Side-chain swaps in a minibinder against DTX3L

The target was the E3 ubiquitin-protein ligase DTX3L from Perciformes, possibly a single domain of it.

Target sequence: MDDYQHPLFFEAKRLTDKEKGKIRRYFQKKRDSGGGECSAVEPAEGDAYKISFVAKEDQERVLQKKFHNISLPSGDVRLTLNRAVAPQTPEAVAPQTPETPETPETPEQPSCSHSQVNIYIL

Starting binder sequence: QNFLEEILDIGEDFLSKKEYRRFSYFMSYVYKQNPSRKALLYYAYEKLKYFKLTEKEKKLFFYYLQ

Backbone model:
């Protein structure tokens, strides 16, 4: 029925159905979570769970809050939400070009770009 | 778990501590007088009007009780 197009993910111990419901209601409460209309809590890969918001703004406010503290029957939990982008561990691959190391190649601005590129290493 | 307890469990999720204390006191009184599901729903609906819930949150409250 509703378009739940804005997912967020969190890790947690195994949750009962009652606990999933309490978490959903927490994220439906704008005053506490920043959220709003959202899906049921669904299992995702590994120990992760997914909850999806209808409005992008609700997703963003929830994500902006670093910790969400929720009282569950099994004890209080503190959740951190992440976008479902696990795309980034791509040691994949792509990156690597089989460049021959000895092409002292791009020397062109190793230092300039070097300094530029490395400037925000902080 | 009786229906009063279900109402209070959902109330705890949506209400502040102060609101919940007032809500639970009132609903416990209603339960003692008339524990019927209809009465409990009616008086919960009337009492929630005094709290700071959005209209969507009120709708969700009762969605979870049905």
């Amino acid at each position: 029925m509703d378009d739940y197009q804005h997912p967020l993910f969190f890790e947690a111990k195994r949750l009962t159905d009652k606990e999933k419901g309490k978490i959903r209601r927490y994220f439906q409460k704008k005053r506490d979570s920043g959220g709003g209309e959202c899906s049921a809590v669904e299992p995702a890969e590994g120990d992760a769970y997914k909850i999806s918001f209808v409005a992008k703004e609700d997703q963003e406010r929830v994500l902006q809050k670093k910790f969400h503290n929720i009282s569950l029957p099994s004890g209080d939990v503190r959740l951190t939400l992440n976008r479902a982008v696990a795309p980034q561990t791509p040691e994949a691959v792509a990156p690597q070009t089989p460049e021959t190391p000895e092409t002292p190649e791009t020397p062109e601005q190793p230092s300039c770009s070097h300094s530029q590129v490395n400037i925000y290493i902080l | 778990q009786n229906f009063l307890e279900e109402i209070l469990d959902i109330g705890e999720d949506f209400l502040s501590k102060k609101e919940y204390r007032r809500f639970s006191y009132f609903m416990s009184y209603v339960y003692k007088q008339n524990p019927s599901r209809k009465a409990l729903l009616y008086y919960a609906y009337e009492k929630l009007k005094y709290f700071k819930l959005t209209e969507k949150e009120k709708k969700l409250f009762f969605y979870y009780l049905q």

All the structures described here were computed, and the effects on binding are predictions drawn from them, with nothing measured.

The first candidate carried E19->K, in the binder's second helix, and ranked lower than its parent, the starting design. The swap reversed a charge, putting a long amine in place of a carboxylate. Neither design could be placed on the target with confidence, so there were no trustworthy contacts to explain the drop.

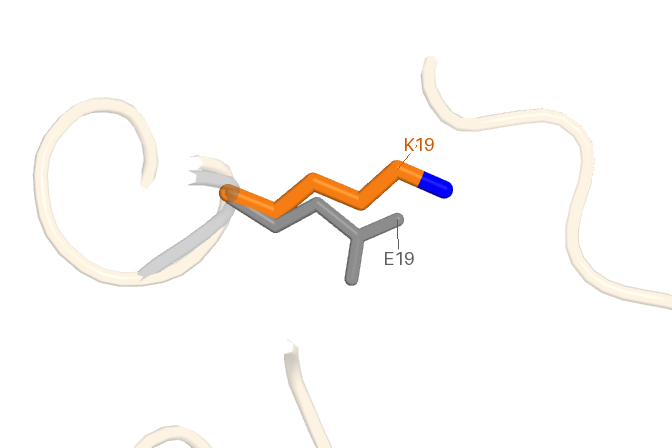
E19->K with no target residue near enough to draw, in the colours of all the close-ups: old side chain gray, new one orange and any target residues blue. In every panel, a dashed line is a polar contact in that particular model; the discussion ignores those that don't recur across predictions.

E19->R also ranked lower. Arginine offered the positive charge in another form, a flat guanidinium group with more ways to hydrogen-bond, but the binder's position on the target remained unsettled.

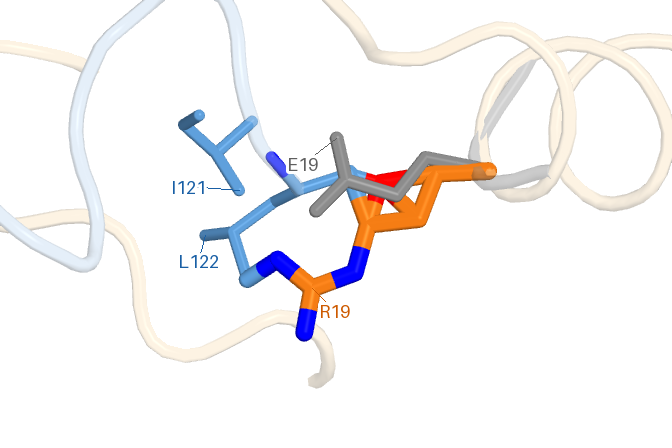
E19->R, with the old binder laid onto the new pose and target residues I121 and L122 drawn.

In the first helix, D13->Q was predicted to diminish binding. It removed a negative charge and lengthened the side chain while keeping it polar. Without a reliable docking, neither residue could be assigned a partner on the target.

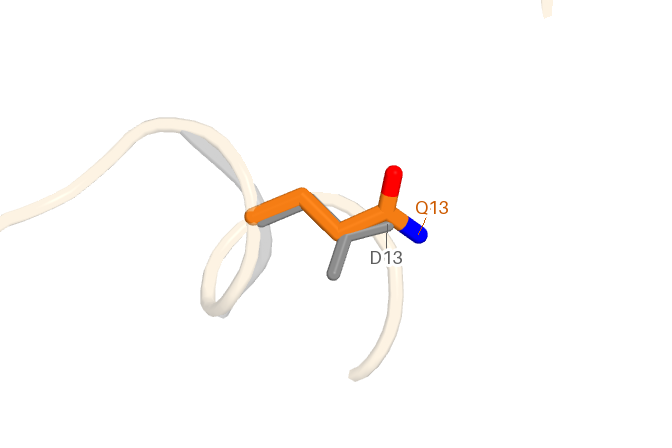
D13->Q in an overlay of the two binders, with no target residue close enough to show.

The next candidate, D13->E, was likewise expected to reduce affinity. Here the charge stayed and only moved one methylene farther from the backbone. The model of the complex was again too uncertain to say why that mattered.

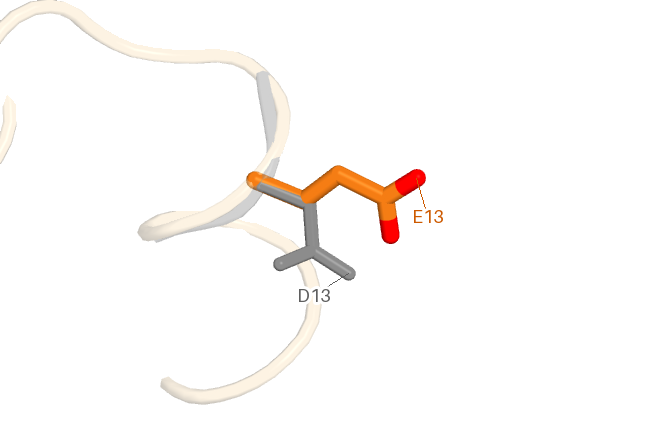
D13->E, with the old binder superposed on the new pose and no target residue within drawing range.

With E19->A, the design ranked below the parent. Alanine suits a helix and removes the acid without adding an opposite charge, yet trimming the side chain gave the binder no definite place to sit.

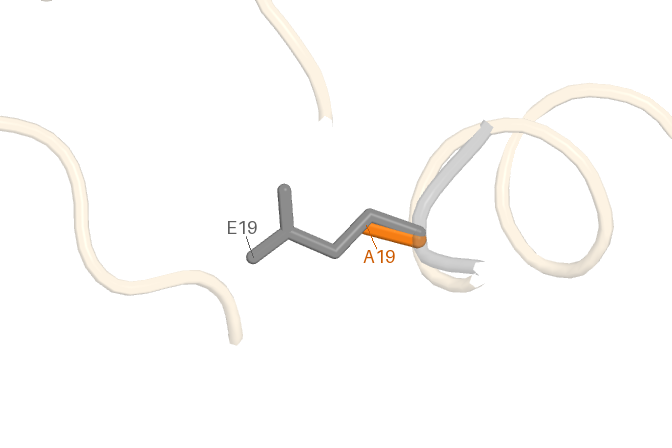
E19->A in the superposed binders, with no target residue near enough to appear.

L15->F, in the loop after the binder's first helix, was predicted to diminish binding. The position stayed hydrophobic, with a larger, rigid ring replacing a branched chain. No dependable interface emerged to account for the result.

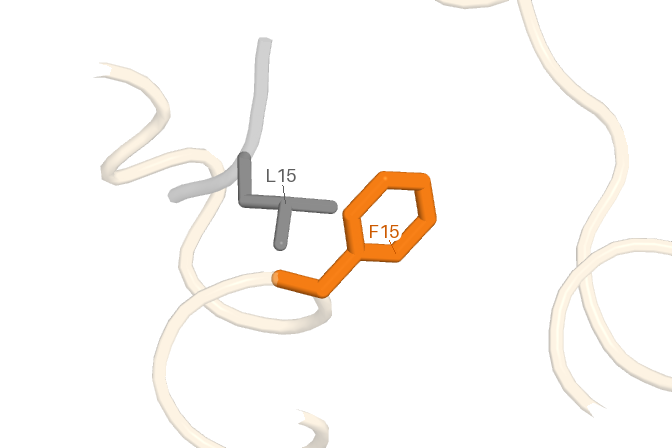
L15->F, with the old binder laid onto the new pose and no target residue close enough to draw.

The E19->W candidate ranked lower, and its placement was still doubtful. Basic, small and now large aromatic side chains had all fared worse than glutamate here. Since every one removed the negative charge, that charge may have been useful, though these models offered no contact to support the inference.

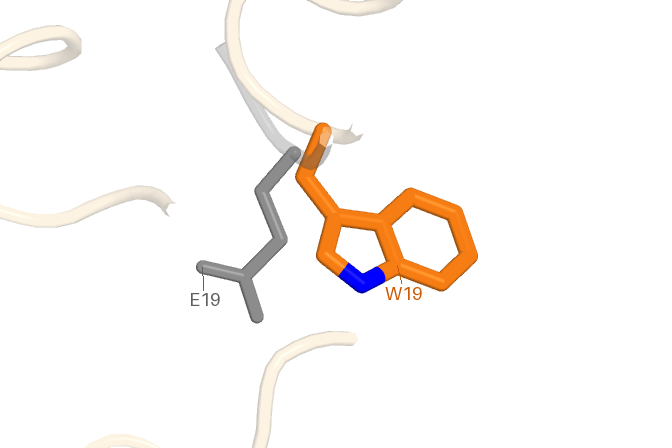
E19->W in an overlay of the binders, with no target residue in drawing range.

D9->V was expected to reduce affinity. It exchanged an acid in the first helix for a hydrophobic, beta-branched residue that helices accommodate less readily. Either the charge or the shape could have mattered, and the poorly defined complex could not distinguish them.

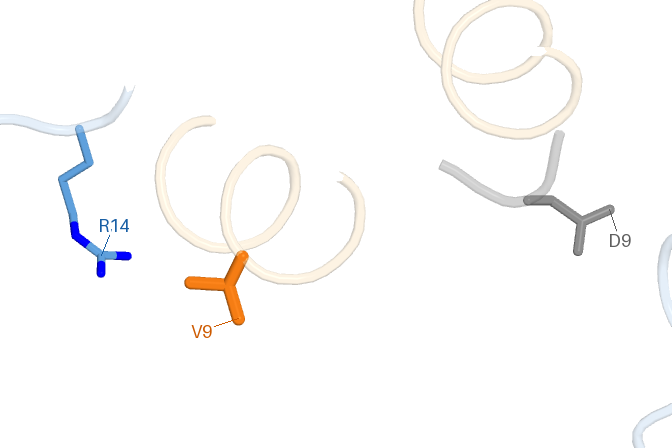
D9->V, with the old binder laid onto the new pose and target residue R14 shown.

Back in the second helix, R22->N ranked lower, leaving the starting design as the parent. A long, positive side chain became a short, neutral amide. The binder still lacked a credible docking, so the cause remained open.

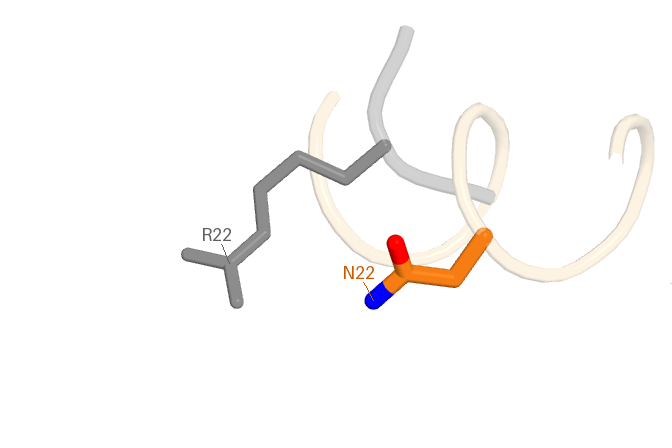
R22->N, with no target residue close enough to be included.

L60->Y, in the fourth helix, was predicted to boost binding, and this candidate became the parent. For the first time, the binder took up a position that could be interpreted. Its Y60 lay against target residues Q28 and E37 and made a hydrogen bond to the backbone of E37.

Tyrosine plausibly suited this spot, where a target helix and loop came together, because it combines a broad packing surface with a polar tip. Leucine can pack, but its side chain cannot hydrogen-bond. What L60 had been touching, if anything, was unknown.

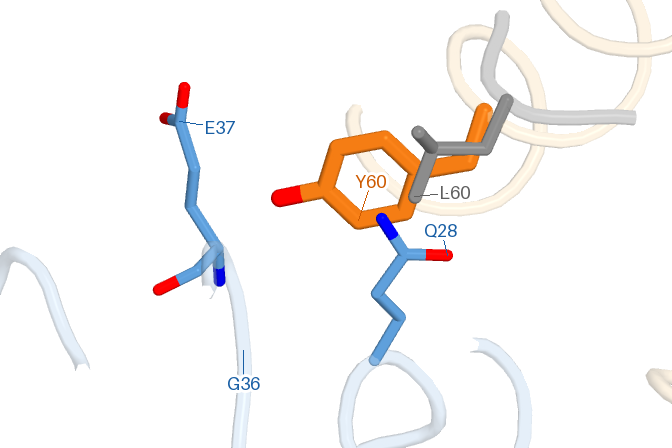
L60->Y with target residues Q28, G36 and E37.

The pair K47->S + Y64->N ranked higher than the new parent, and both swaps were carried forward. Position 47, in the third helix, had no consistent contact with the target as either lysine or serine. In the fourth helix, Y64 had rested on target R25 and Q28 and hydrogen-bonded to Q28. The smaller N64 gave up the packing on Q28 but kept that hydrogen bond and the contact with R25.

The binder also shifted. Its K59 gained a salt bridge to target E37, its Y60 reached target G36, and its Y63 settled against E37. Meanwhile, binder E19 lost a salt bridge to target R31, and binder E57 lost a hydrogen bond to the backbone of target K30. A shorter residue at 64 may have let the fourth helix sit better against the target loop, but neither swap was tried alone, so the gain belonged to the pair.

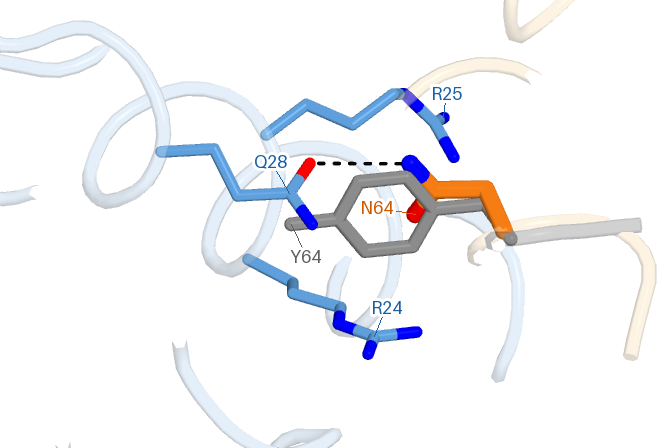
Y64->N, with the old binder laid onto the new pose and target residues R24, R25 and Q28 drawn.

One position back along that helix, Y63->N was expected to enhance affinity and was kept in the parent. The tyrosine's contact with target E37 disappeared, and N63 instead used its own backbone to hydrogen-bond to target R24. As the pose adjusted, binder N64 picked up a hydrogen bond to target R25.

Neither new bond involved the side chain of N63. The likely benefit was therefore indirect: removing a bulky ring may have let the end of the helix bring its polar groups up to the target's arginines, which are good hydrogen-bond donors.

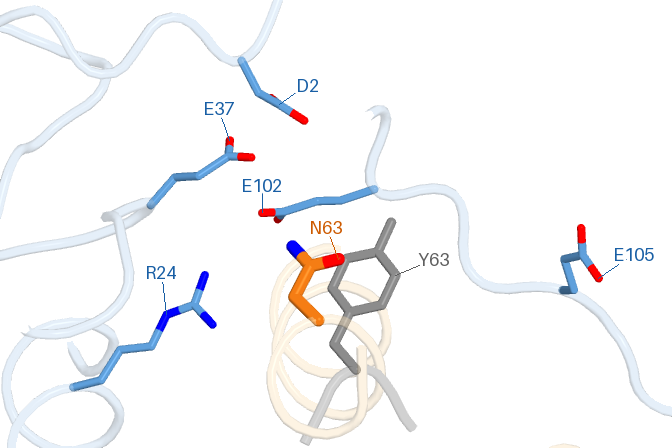
Y63->N with target residues D2, R24, E37, E102 and E105.

D13->Q + R22->W ranked far lower than the parent. In the parent, binder D13 formed salt bridges with target K22 and R25, packed against R25, and hydrogen-bonded through its backbone to target K29. Binder R22 had no lasting contact with the target. With both swaps, the binder could no longer be placed reliably. Neutralizing an acid in so basic a patch was the obvious suspect, although a contribution from the tryptophan could not be excluded.

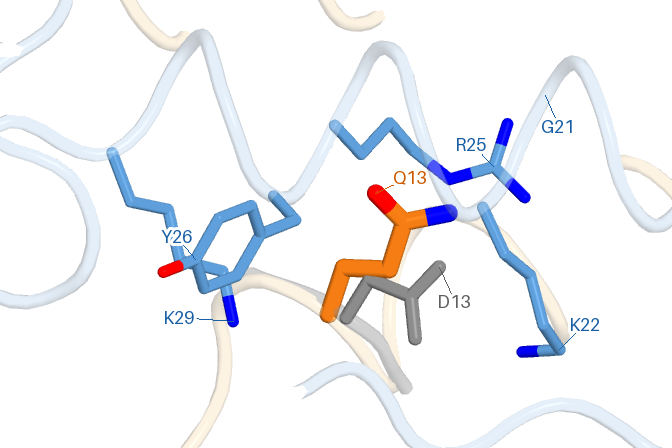
D13->Q, with the variant laid onto the parent's pose among target residues G21, K22, R25, Y26 and K29.

D13->E, made alone on this parent, was predicted to diminish binding sharply. Glutamate retained the charge that aspartate had presented to target K22 and R25, yet the well-defined docking vanished. Charge alone was apparently insufficient. The extra methylene may have carried the carboxylate past the point where it could engage those residues while the binder's backbone stayed near target K29.

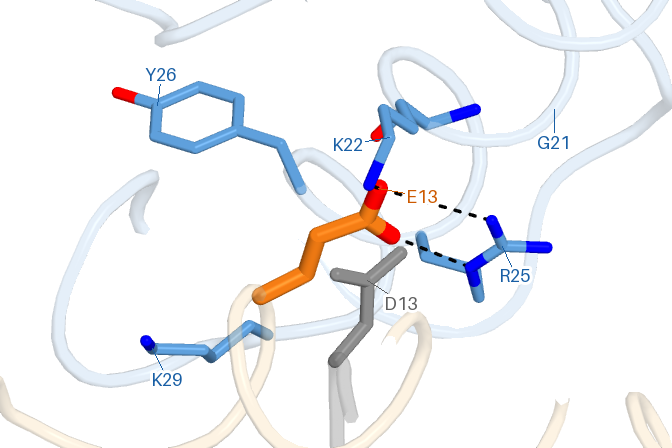
D13->E with target residues G21, K22, R25, Y26 and K29.

The D13->S candidate was expected to reduce affinity greatly. This time the complex remained interpretable: serine still touched target R25 and hydrogen-bonded to it, but the salt bridges to K22 and R25 and the backbone bond to K29 were gone. The binder moved, and on its fourth helix N63 lost the bond to target R24 and N64 the bond to target R25.

A small change on one helix had thus disturbed contacts on another. Taken together, the swaps at position 13 suggested a need for both a negative charge and a short reach, and the parent kept its aspartate.

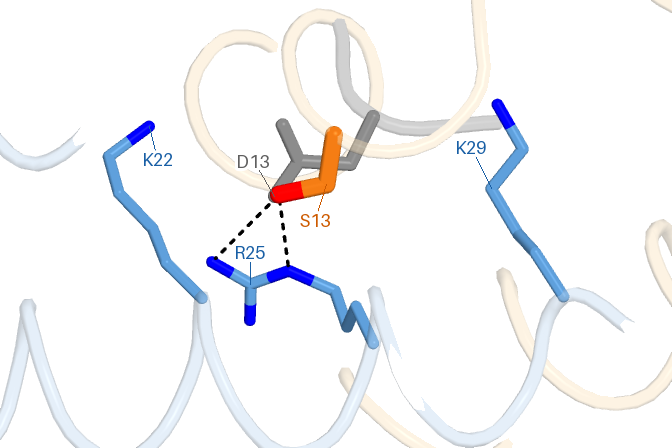
D13->S with target residues K22, R25 and K29.

I10->V, about a turn away in the first helix, ranked higher and became the parent. Isoleucine had packed against target R25, and valine did the same from a shifted pose. Both are hydrophobic and beta-branched, suitable for lying along an arginine's aliphatic stem. Being one carbon smaller may have eased the fit, but the contacts themselves did not explain the gain.

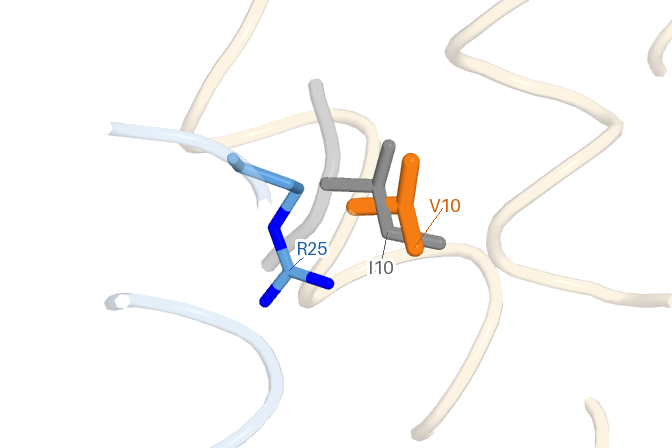
I10->V with target residue R25.

N64->S was predicted to diminish binding and was not kept. Asparagine had hydrogen-bonded to target R25 and Q28 while packing on R25. Serine preserved the interactions with R25 but lost the bond to Q28. In the accompanying shift, binder Y60 gained a hydrogen bond to target E37, while binder N63 lost its backbone bond to target R24. An amide can donate and accept through separate atoms, and the shorter hydroxyl probably could not span the same partners.

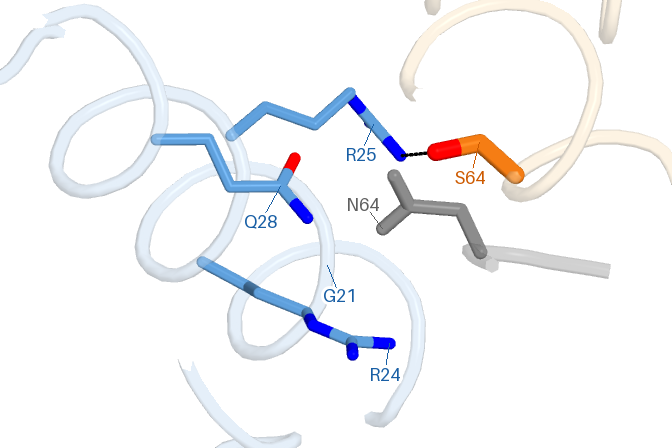
N64->S with target residues G21, R24, R25 and Q28.

With F14->M, the candidate ranked far below the parent. Phenylalanine, in the first helix, had lain against target R25, and the methionine version had no convincing placement at all. Methionine is also hydrophobic, but it is flexible and lacks a flat face. Aromatic rings pair well with arginine, so the ring itself may have been needed, either to support R25 or to hold the binder's helix in position.

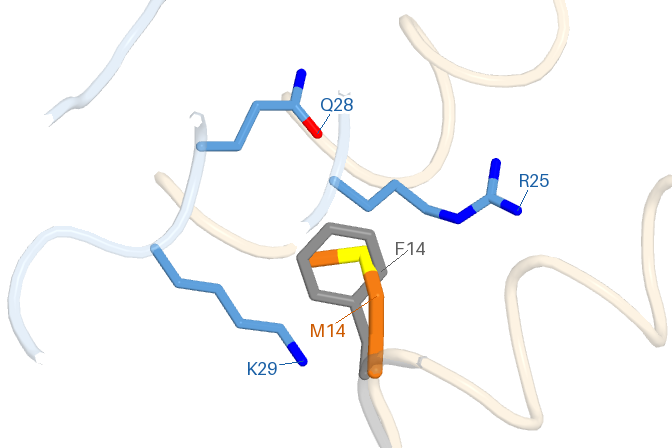
F14->M, with the variant laid onto the parent's pose and target residues R25, Q28 and K29 drawn.

V10->S was expected to reduce affinity by a wide margin. Valine had provided a nonpolar surface for target R25, and with serine the docking became uncertain. Although going from isoleucine to valine had helped, smaller was evidently not always better. Serine was probably too small or too polar to supply the packing that both hydrophobic residues had offered.

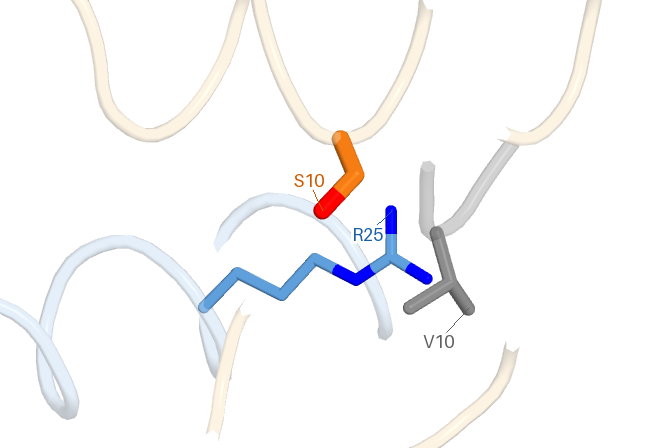
V10->S with target residue R25.

The best design overall was the parent produced by the valine swap, carrying I10->V + K47->S + L60->Y + Y63->N + Y64->N relative to the start. It ranked far higher than the starting design, and its interface was predicted with confidence.

Final binder sequence: QNFLEEILDVGEDFLSKKEYRRFSYFMSYVYKQNPSRKALLYYAYESLKYFKLTEKEKKYFFNNLQ

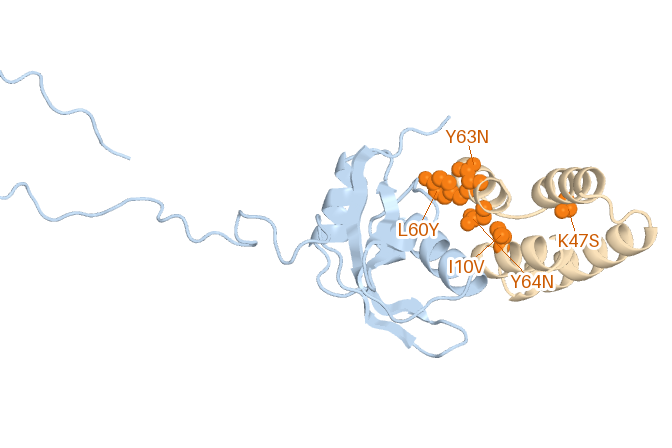
The whole final complex, with the target pale blue, the binder pale orange and the side chains that differ from the start as orange spheres.

The predictions favored a binder that met a basic target helix, running through K18, K22, R24, R25 and Q28, together with the nearby loop at G36 and E37. Target R25 was the centre of the site, approached from the binder's first and fourth helices. On the first helix, the favored pattern was acids beside nonpolar packing. Binder D9 lay against target K18 and formed a salt bridge with it, D13 paired with target K22 and R25, and the compact V10 and aromatic F14 packed against R25.

On the fourth helix, the predictions favored tyrosine at 60 to cover target Q28, G36 and E37 and bond to the loop's backbone. They preferred asparagine to tyrosine at 63, where the binder's backbone met target R24, and asparagine to serine at 64, where the amide linked target R25 and Q28. Binder K59 supplied a positive partner for target E37, though neither it nor D9 was varied once this interface had formed.

The changes to avoid, by these predictions, were lengthening or neutralizing the binder's D13, trading the ring at 14 for a flexible chain, putting a small polar residue at 10 and, less severely, shortening N64. Even conservative swaps could be costly around target R25, where the length and shape of a side chain appeared to matter along with its chemical class.